Tuning a minibinder against a bacterial SpoVT-AbrB domain protein

A site that mixes greasy helical surface with charged side chains poses an awkward problem: a binder has to cover the nonpolar parts without taking water away from charges it cannot pair. The target here, a bacterial SpoVT-AbrB domain-containing protein, offered that kind of site, and the binder was a helical design of 71 residues.

Target sequence: MSNGAHIGLFTGIHHGKLDEKNRVTIPAAWRFEGGGETSFLAMFHPALGSIVVFPPAMVRRIFDAATQVTVSDPDKMDALRLLGENSVEVACDKAGRITLNEHVVGQAALGRDIVFRGGFTTFQITSVNPPAVDRDSARTLVILRALKELGI

Starting binder: SRPRRLYDRLLARAERMFEEKRREMRREDGEEAEGDEELFASYFTPSDKLFLMAVFMAAANAAEEERRRRQ

Co-folded model of the target and the binder:
């Protein structure tokens, strides 16, 4: 299997634990090698209220969208900073664990018990009682639809 | 607070962005298209969509700070 060719196929629901060093053990079928150009990205997804883990192909799509922001647009530049602050590059260690940072753990309100949810092309990490997301407002629906079209 | 101020600024920019996209859609596709949310979403570039995600993140940060202050 060629390096960087991992495209996903994350199915099912699994239960796990967050340890004292902010590590979670990834289900064996989902484990991956990361780093360099083939990095996976764990990002807090505010529309879902969860941490989404993106494989390299989707990280590339996110990066391409970000490069379209001009440095002369301070609002969009601040948005990129905020997205970067709420993301962490991840890779499985030998025990199949990834290490999250305190920031994304806090944003997703993760406790010691967590849930892994397959999203086919990505997977999610949530608390067992994730925060509610308002899906009924017209503005929220437009934003959710736009994010869906981007694939994130 | 700083998280609240950032959220307020980014939300205001998002509101202007929505208004601009609505005007563009009316110009390009006519007034009868206004109810088509899927068409409306198509007027947002990928960087617009990343920006909108950041607005939600700013809201979450401001709410988290407010929760901490209540403790």
């Amino acid at each position: 299997m060629s390096n960087g060719a991992h495209i996903g196929l994350f199915t099912g629901i699994h239960h796990g634990k967050l340890d004292e060093k902010n590590r979670v053990t990834i289900p064996a079928a989902w484990r991956f090698e990361g780093g360099g150009e083939t990095s996976f990205l764990a990002m807090f997804h505010p529309a879902l209220g969860s941490i989404v883990v993106f494989p390299p192909a989707m990280v590339r799509r996110i990066f391409d969208a970000a490069t379209q922001v001009t440095v002369s647009d301070p609002d969009k530049m601040d948005a990129l900073r905020l997205l970067g602050e709420n993301s962490v590059e991840v890779a499985c260690d030998k025990a199949g664990r990834i290490t999250l940072n305190e920031h994304v753990v806090g944003q997703a309100a993760l406790g010691r018990d967590i849930v892994f949810r397959g999203g086919f092309t990505t997977f999610q990490i949530t608390s067992v009682n994730p925060p509610a997301v308002d899906r009924d407002s017209a503005r929220t629906l437009v934003i959710l639809r736009a994010l869906k079209e981007l694939g994130i | 607070s700083r998280p609240r101020r950032l959220y307020d600024r980014l939300l205001a920019r998002a509101e202007r962005m929505f208004e601009e996209k609505r005007r563009e859609m009316r110009r390009e596709d006519g007034e009868e298209a206004e109810g088509d949310e899927e068409l409306f979403a198509s007027y947002f570039t990928p960087s617009d969509k990343l920006f909108l995600m950041a607005v939600f993140m700013a809201a979450a940060n401001a709410a988290e700070e407010e929760r901490r202050r209540r403790q």

All the structures were modelled, so read every effect on binding as a prediction and not a measurement.

At the start, the binder's third helix lay across target residues including Ala79, Leu83 and Ile143, while its first helix faced target Asp73, Asp75 and Asp78. Each mutant was made from the current lead, meaning the best design up to that point, and compared with it. Mutations were always in the binder.

The first mutant changed leucine 11 to alanine in the first helix, where the leucine only grazed target Arg139. The predicted binding outlook was negative. The mutant could not be placed on the target with confidence, and so faint an original contact does not explain why.

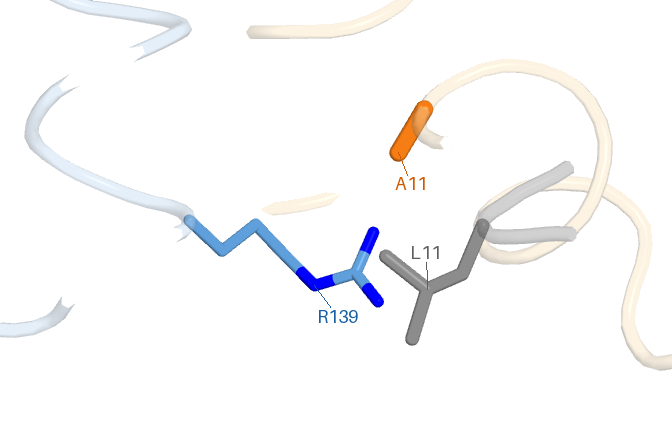
Leucine 11 to alanine beside target Arg139, with the old side chain in gray, the new one in orange and the target in blue. In every panel, a dashed line is a polar contact in that particular model; a bond that most other predictions lack is treated as absent in the text.

Glutamate 15 to arginine, one turn along, reversed the charge of a residue with no consistent target contact. Against the target, this mutant was predicted to perform worse than the current lead. No reliable bound arrangement emerged. Target Arg139 lay nearby, so repulsion between two arginines was a plausible cause.

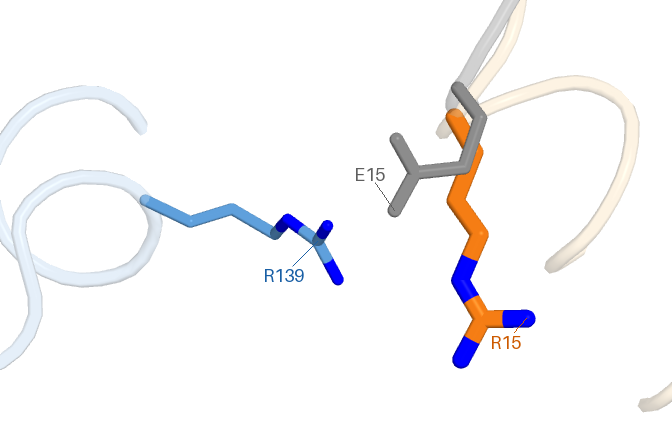
Glutamate 15 to arginine, laid onto the earlier design's pose, with target Arg139.

Phenylalanine 51 to glutamine replaced a third-helix ring that rested against target Asp75, Lys76 and Ala79. The computed change in binding was a large decrease, and the model no longer settled on a complex. The ring probably covered the alanine and the carbon portions of its charged neighbors, a job for which a smaller, polar amide is poorly suited.

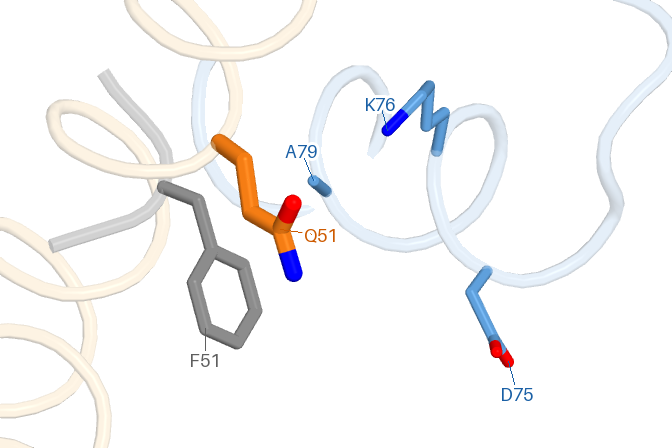
Phenylalanine 51 to glutamine with target Asp75, Lys76 and Ala79.

Phenylalanine 56 to leucine altered another ring on that helix, this one touching target Pro46, Thr140 and Ile143. With leucine, predicted binding came out stronger, and this mutant became the current lead. Leu56 still met target Pro46 and Ile143, although binder Ser47 and Asp48 lost their polar links to target Lys76. A smaller hydrophobic group may have seated more comfortably, but the contacts alone did not account for the gain.

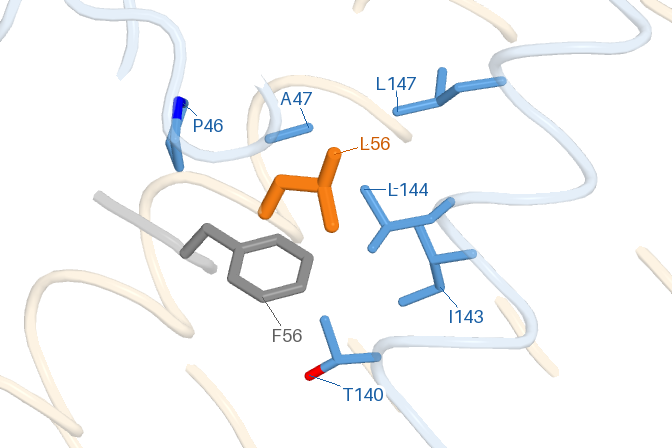
Phenylalanine 56 to leucine among target Pro46, Thr140, Ile143 and Leu147.

Tyrosine 7 to aspartate changed a first-helix residue that had no stable hold on the target. Set against the current lead, the mutant was a far weaker predicted binder, with no trustworthy placement. No lost contact explained this. The tyrosine may have supported the binder's own structure, and aspartate is also a poor helix former.

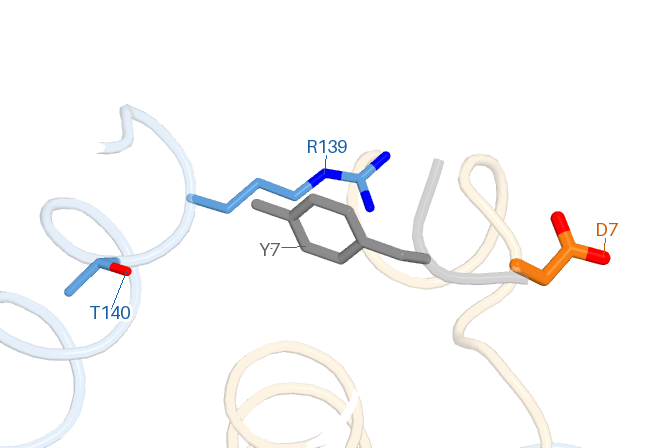
Tyrosine 7 to aspartate near target Arg139 and Thr140.

Phenylalanine 51 to arginine returned to the ring lying on target Asp75, Lys76 and Ala79. Computationally, this mutant bound very unfavorably compared with the current lead, and its position was uncertain. Arginine could in principle pair with the aspartate, but it would also sit beside the lysine. With both a neutral polar and a charged replacement faring badly, loss of the nonpolar ring was the simplest explanation.

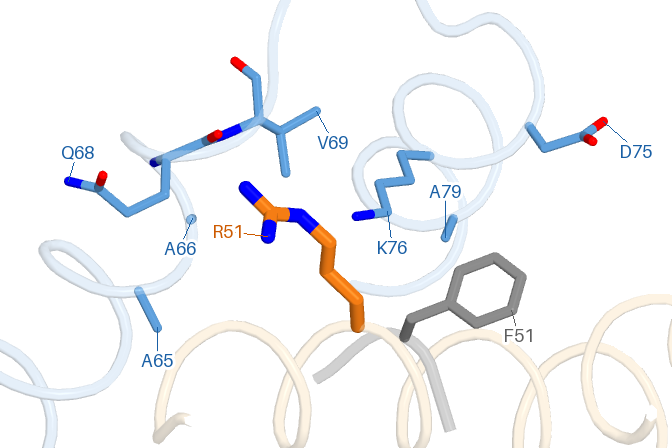
Phenylalanine 51 to arginine, laid onto the earlier design's pose, with target residues including Asp75, Lys76 and Ala79.

Phenylalanine 44 to serine fell in the loop before the third helix, where the ring made no regular target contact. The modelled outlook for binding was negative. Serine made no steady contact either. Binder Asp48 regained its salt bridge to target Lys76, but binder Phe18 came away from target Val142, and binder Leu50 from target Ile62. Those scattered losses suggested that the ring helped position the helices.

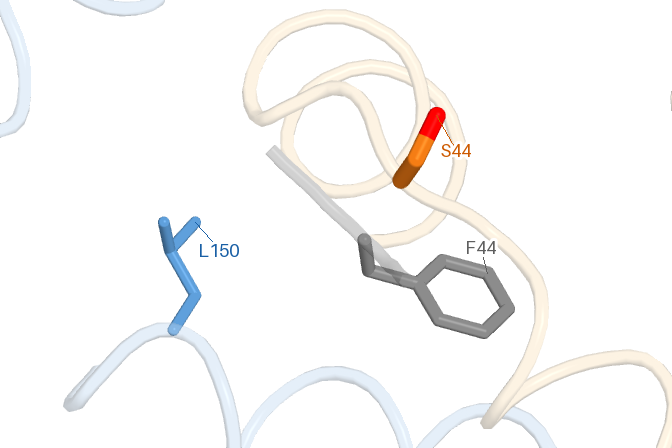
Phenylalanine 44 to serine with target Leu150.

Proline 46 to aspartate changed the start of the binder's third helix, where the proline leaned on target Ala65. This mutant was predicted to perform better against the target and became the current lead. Asp46 formed a salt bridge with target Arg61, while binder Glu15 and Phe18 gained packing against target Arg139 and Ile143, respectively. The new charge pair probably outweighed the closer approach of binder Lys49 to that same Arg61. Aspartate also generally suits the first turn of a helix.

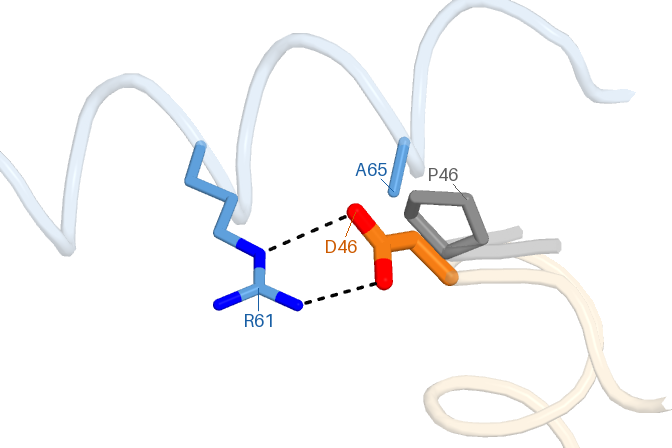
Proline 46 to aspartate with target Arg61 and Ala65.

The next mutant combined leucine 11 to alanine with glutamate 15 to aspartate. Both old residues by now lay against target Arg139, and the glutamate formed a salt bridge with it. The predicted change in binding was an increase, so both mutations were carried forward. Ala11 kept the packing and Asp15 the salt bridge, and binder Tyr7 added a hydrogen bond to the same arginine. Binder Phe44 reached target Ala146, and binder Lys49 replaced Leu56 against target Leu147.

Two shorter side chains may have let the target arginine settle closer to the helix. Ala11 alone had been unfavorable in the starting design, so its effect may depend on its surroundings, and neither mutation could take the credit separately.

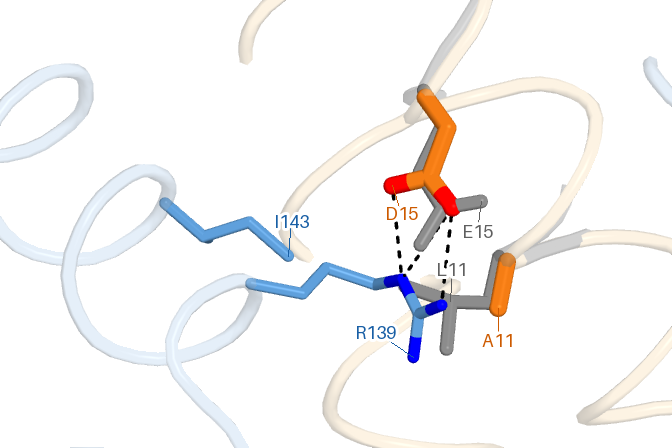
Leucine 11 to alanine and glutamate 15 to aspartate with target Arg139 and Ile143.

Glutamate 64 to aspartate shortened an acid late in the third helix that just brushed target Gln107. With this mutation, modelled binding came out about equal, and the current lead stayed. Asp64 brushed the same glutamine, while binder Glu38 and Ala41 came near target Glu149. At so peripheral a position, side-chain length apparently mattered little.

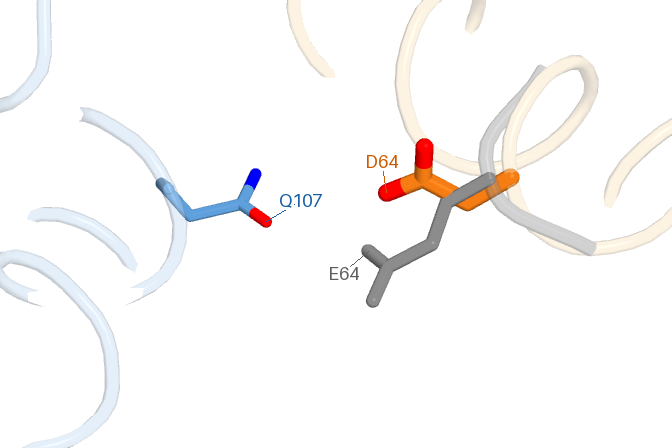
Glutamate 64 to aspartate beside target Gln107.

Alanine 58 to threonine enlarged a third-helix residue in marginal contact with target Leu82. Set against the current lead, this was a much weaker binder in the prediction. Thr58 still hardly reached the leucine, binder Leu6 lost its contact with target Asp78, and binder Glu38 approached the like charge of target Glu149. These shifts seemed small for such a drop. Threonine branches close to the backbone, which may have strained the helix or crowded its neighbor.

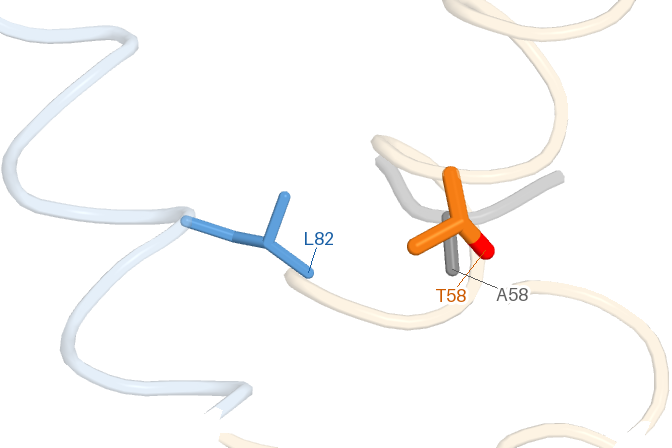
Alanine 58 to threonine beside target Leu82.

Leucine 10 to tyrosine replaced a first-helix side chain resting on target Asp75. Computationally, the mutant bound comparably to the current lead, and it was not kept. Tyr10 lay against target Asp78 and Ala79, hydrogen bonding to both backbones and to the aspartate side chain. Binder Ser47 gained contacts too, but the salt bridge from binder Asp46 to target Arg61 disappeared, along with packing by binder Leu6 and Lys49. The gains and losses probably cancelled, a good reason to inspect the whole interface after any mutation.

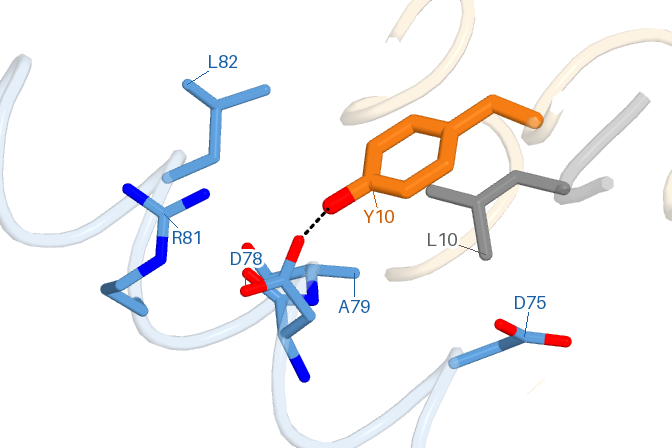
Leucine 10 to tyrosine with target Asp75, Asp78, Ala79, Arg81 and Leu82.

Tyrosine 7 to threonine, arginine 9 to lysine and phenylalanine 18 to proline came together in the first helix. Tyr7 had hydrogen bonded to target Arg139, Arg9 had bridged target Asp75 and Asp78, and Phe18 had covered target Arg139, Val142 and Ile143. The predicted outlook was strongly negative, with no dependable model of the complex. Proline was an obvious suspect, since it removes both the ring and a helical backbone hydrogen bond, but the three effects could not be separated.

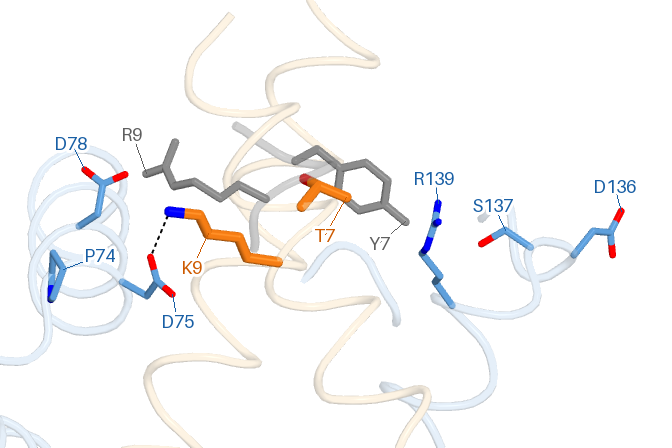
Arginine 9 to lysine and tyrosine 7 to threonine with target residues including Asp75, Asp78 and Arg139.

Leucine 52 to serine put a small polar group where the third helix touched target Ile143. Against the target, it was predicted to perform on par with the current lead, which was retained. Ser52 still contacted the isoleucine, and binder Arg13 and Leu56 picked up packing against target Asp75 and Thr140, respectively. The leucine's bulk seemed dispensable, or else those small adjustments made up for it.

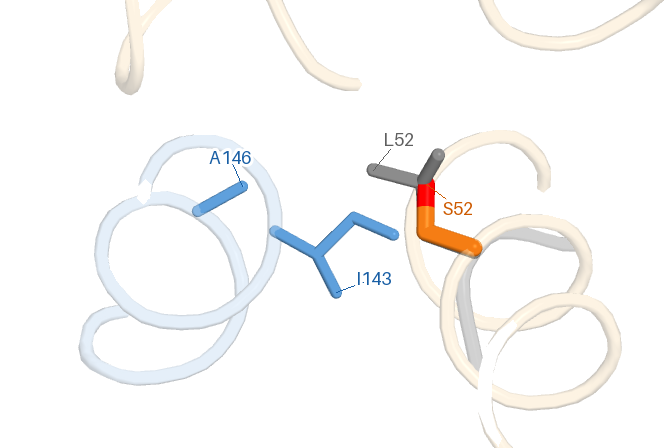
Leucine 52 to serine with target Ile143 and Ala146.

Another mutant carried phenylalanine 40 to leucine in the second helix, plus serine 47 to glutamate and asparagine 61 to glutamine in the third. The old residues made only glancing contacts: Phe40 with target Val142, Ser47 with target Ala65 and Gln68, and Asn61 with target Leu82 and Gln107. Computed binding increased, and all three mutations entered the current lead.

Glu47 lay along target Gln68 and Val69 and formed a salt bridge with target Lys76. Leu40 had no lasting target contact, and Gln61 only skimmed target Leu82. The glutamate's reach and charge offered the most visible explanation, although no mutant tested it alone.

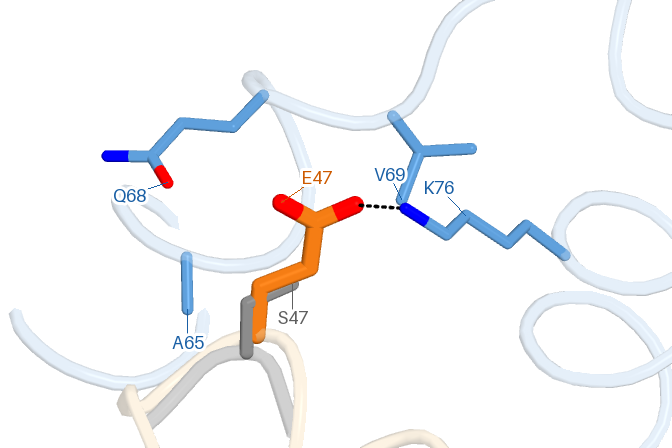
Serine 47 to glutamate with target Ala65, Gln68, Val69 and Lys76.

Glutamate 37 to alanine was paired with alanine 54 to valine. Glu37, in the second helix, had a salt bridge with target Arg145, and Ala54, in the third, sat against target Ala79 and Leu82. With both mutations, predicted binding came out far weaker. Ala37 still touched the arginine but could not pair with its charge. Val54 added target Leu83, yet binder Asp46, Glu47 and Lys49 each lost packing. The valine may have wedged the helix outward, though the missing salt bridge could also have been responsible.

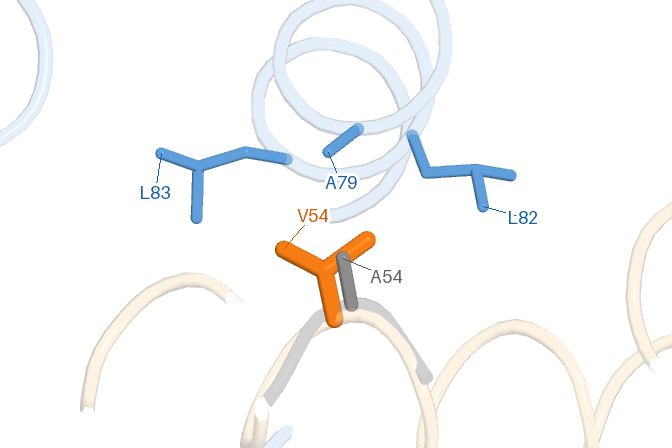
Alanine 54 to valine against target Ala79, Leu82 and Leu83.

Arginine 13 to methionine and arginine 22 to glutamate both changed the charge of the first helix. Arg13 had paired with target Asp73 and Asp75 while lying against target Lys76, whereas Arg22 scarcely reached target Val142. Set against the current lead, this mutant was expected to be a far weaker binder. Met13 touched target Asp75 and Lys76 without any salt bridge, and Glu22 found no steady partner. Binder Phe51 and Ala54 also lost some packing. Leaving the aspartates without Arg13 probably cost more than was saved in repulsion from the lysine, but Glu22 may have contributed.

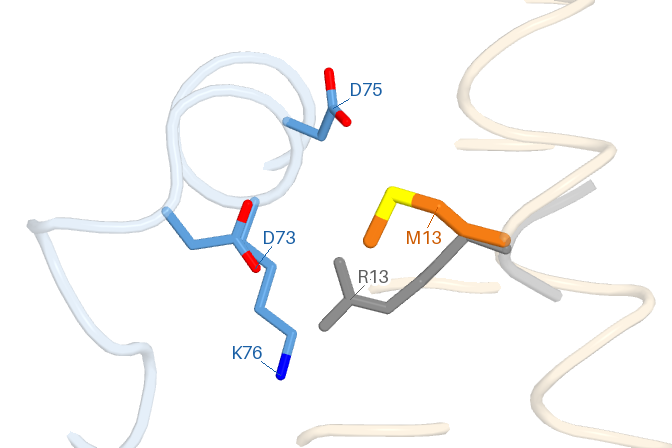
Arginine 13 to methionine with target Asp73, Asp75 and Lys76.

Methionine 53 to arginine changed a residue in the middle of the interface that nestled against target His45 and Leu83. Computationally, it bound much less favorably than the current lead, and no convincing complex formed. Both side chains are long and flexible, but arginine would probably have had to bury its charge in largely hydrophobic surroundings.

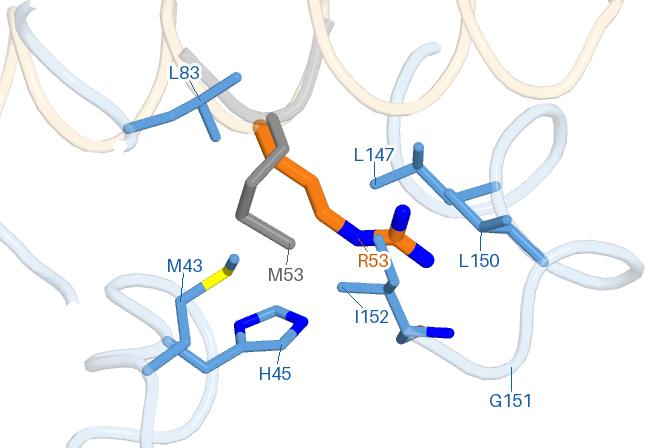
Methionine 53 to arginine, laid onto the earlier design's pose, with target residues including Met43, His45, Leu83 and Leu147.

Arginine 9 to methionine, leucine 10 to lysine and leucine 52 to phenylalanine were then combined. Arg9 had paired with target Asp75 and Asp78, Leu10 had rested on target Asp75, and Leu52 on target Ile143. The computed outlook was strongly negative, and the binder's placement was too uncertain to read contacts from. Methionine could not have preserved the salt bridges, but the new lysine or the bulkier ring might also have done harm. Tolerating tyrosine at 10 and serine at 52 did not mean those positions would accept anything.

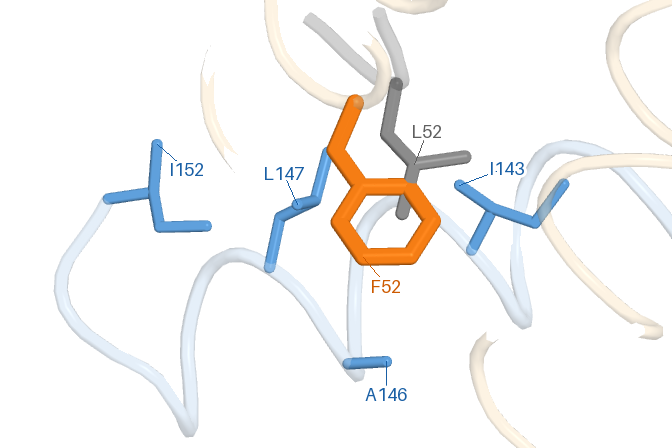
Leucine 52 to phenylalanine with target Ile143, Ala146, Leu147 and Ile152.

The best design overall was the lead carrying Ala11, Asp15, Leu40, Asp46, Glu47, Leu56 and Gln61. It was predicted to bind far better than the starting design, and its interface was modelled with confidence.

Final binder: SRPRRLYDRLAARADRMFEEKRREMRREDGEEAEGDEELLASYFTDEDKLFLMAVLMAAAQAAEEERRRRQ

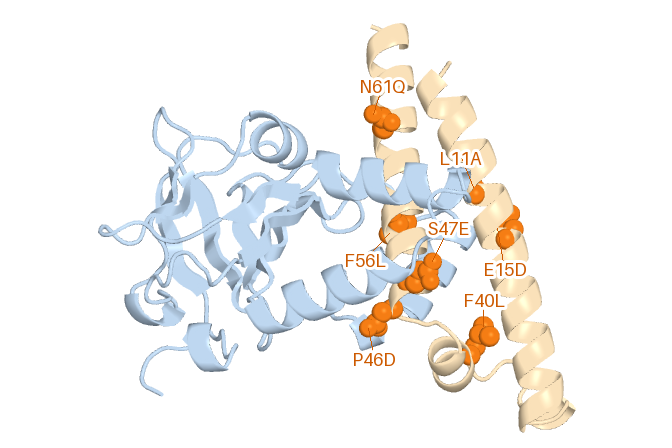
The whole final complex, with the target in pale blue, the binder in pale orange and side chains that differ from the start as orange spheres.

For this target, the predictions favored a nonpolar center on the binder's third helix. That meant an aromatic ring at 51 over target Lys76 and Ala79, methionine at 53 against target His45 and Leu83, and leucine in preference to phenylalanine at 56, by target Pro46 and Ile143. Binder Leu50 and Met57 completed that surface but were never varied. Alanine was favored at 58 and, on less direct evidence, at 54.

Around that center, the favored designs matched the target's charges locally. Binder Arg9 and Arg13 faced the target's Asp73, Asp75 and Asp78 cluster, while binder acids at 15, 37, 46 and 47 met target Arg139, Arg145, Arg61 and Lys76, respectively. Several of these pairs were changed only alongside other mutations, so their individual worth remained uncertain. The predictions also favored keeping binder Tyr7, Phe44 and probably Phe18, and allowed some latitude at 10, 52 and 64. They argued against polar or charged replacements at 51, arginine at 15 or 53, branched side chains in place of the central alanines, proline within the first helix, and stripping away the arginines that faced the acidic cluster.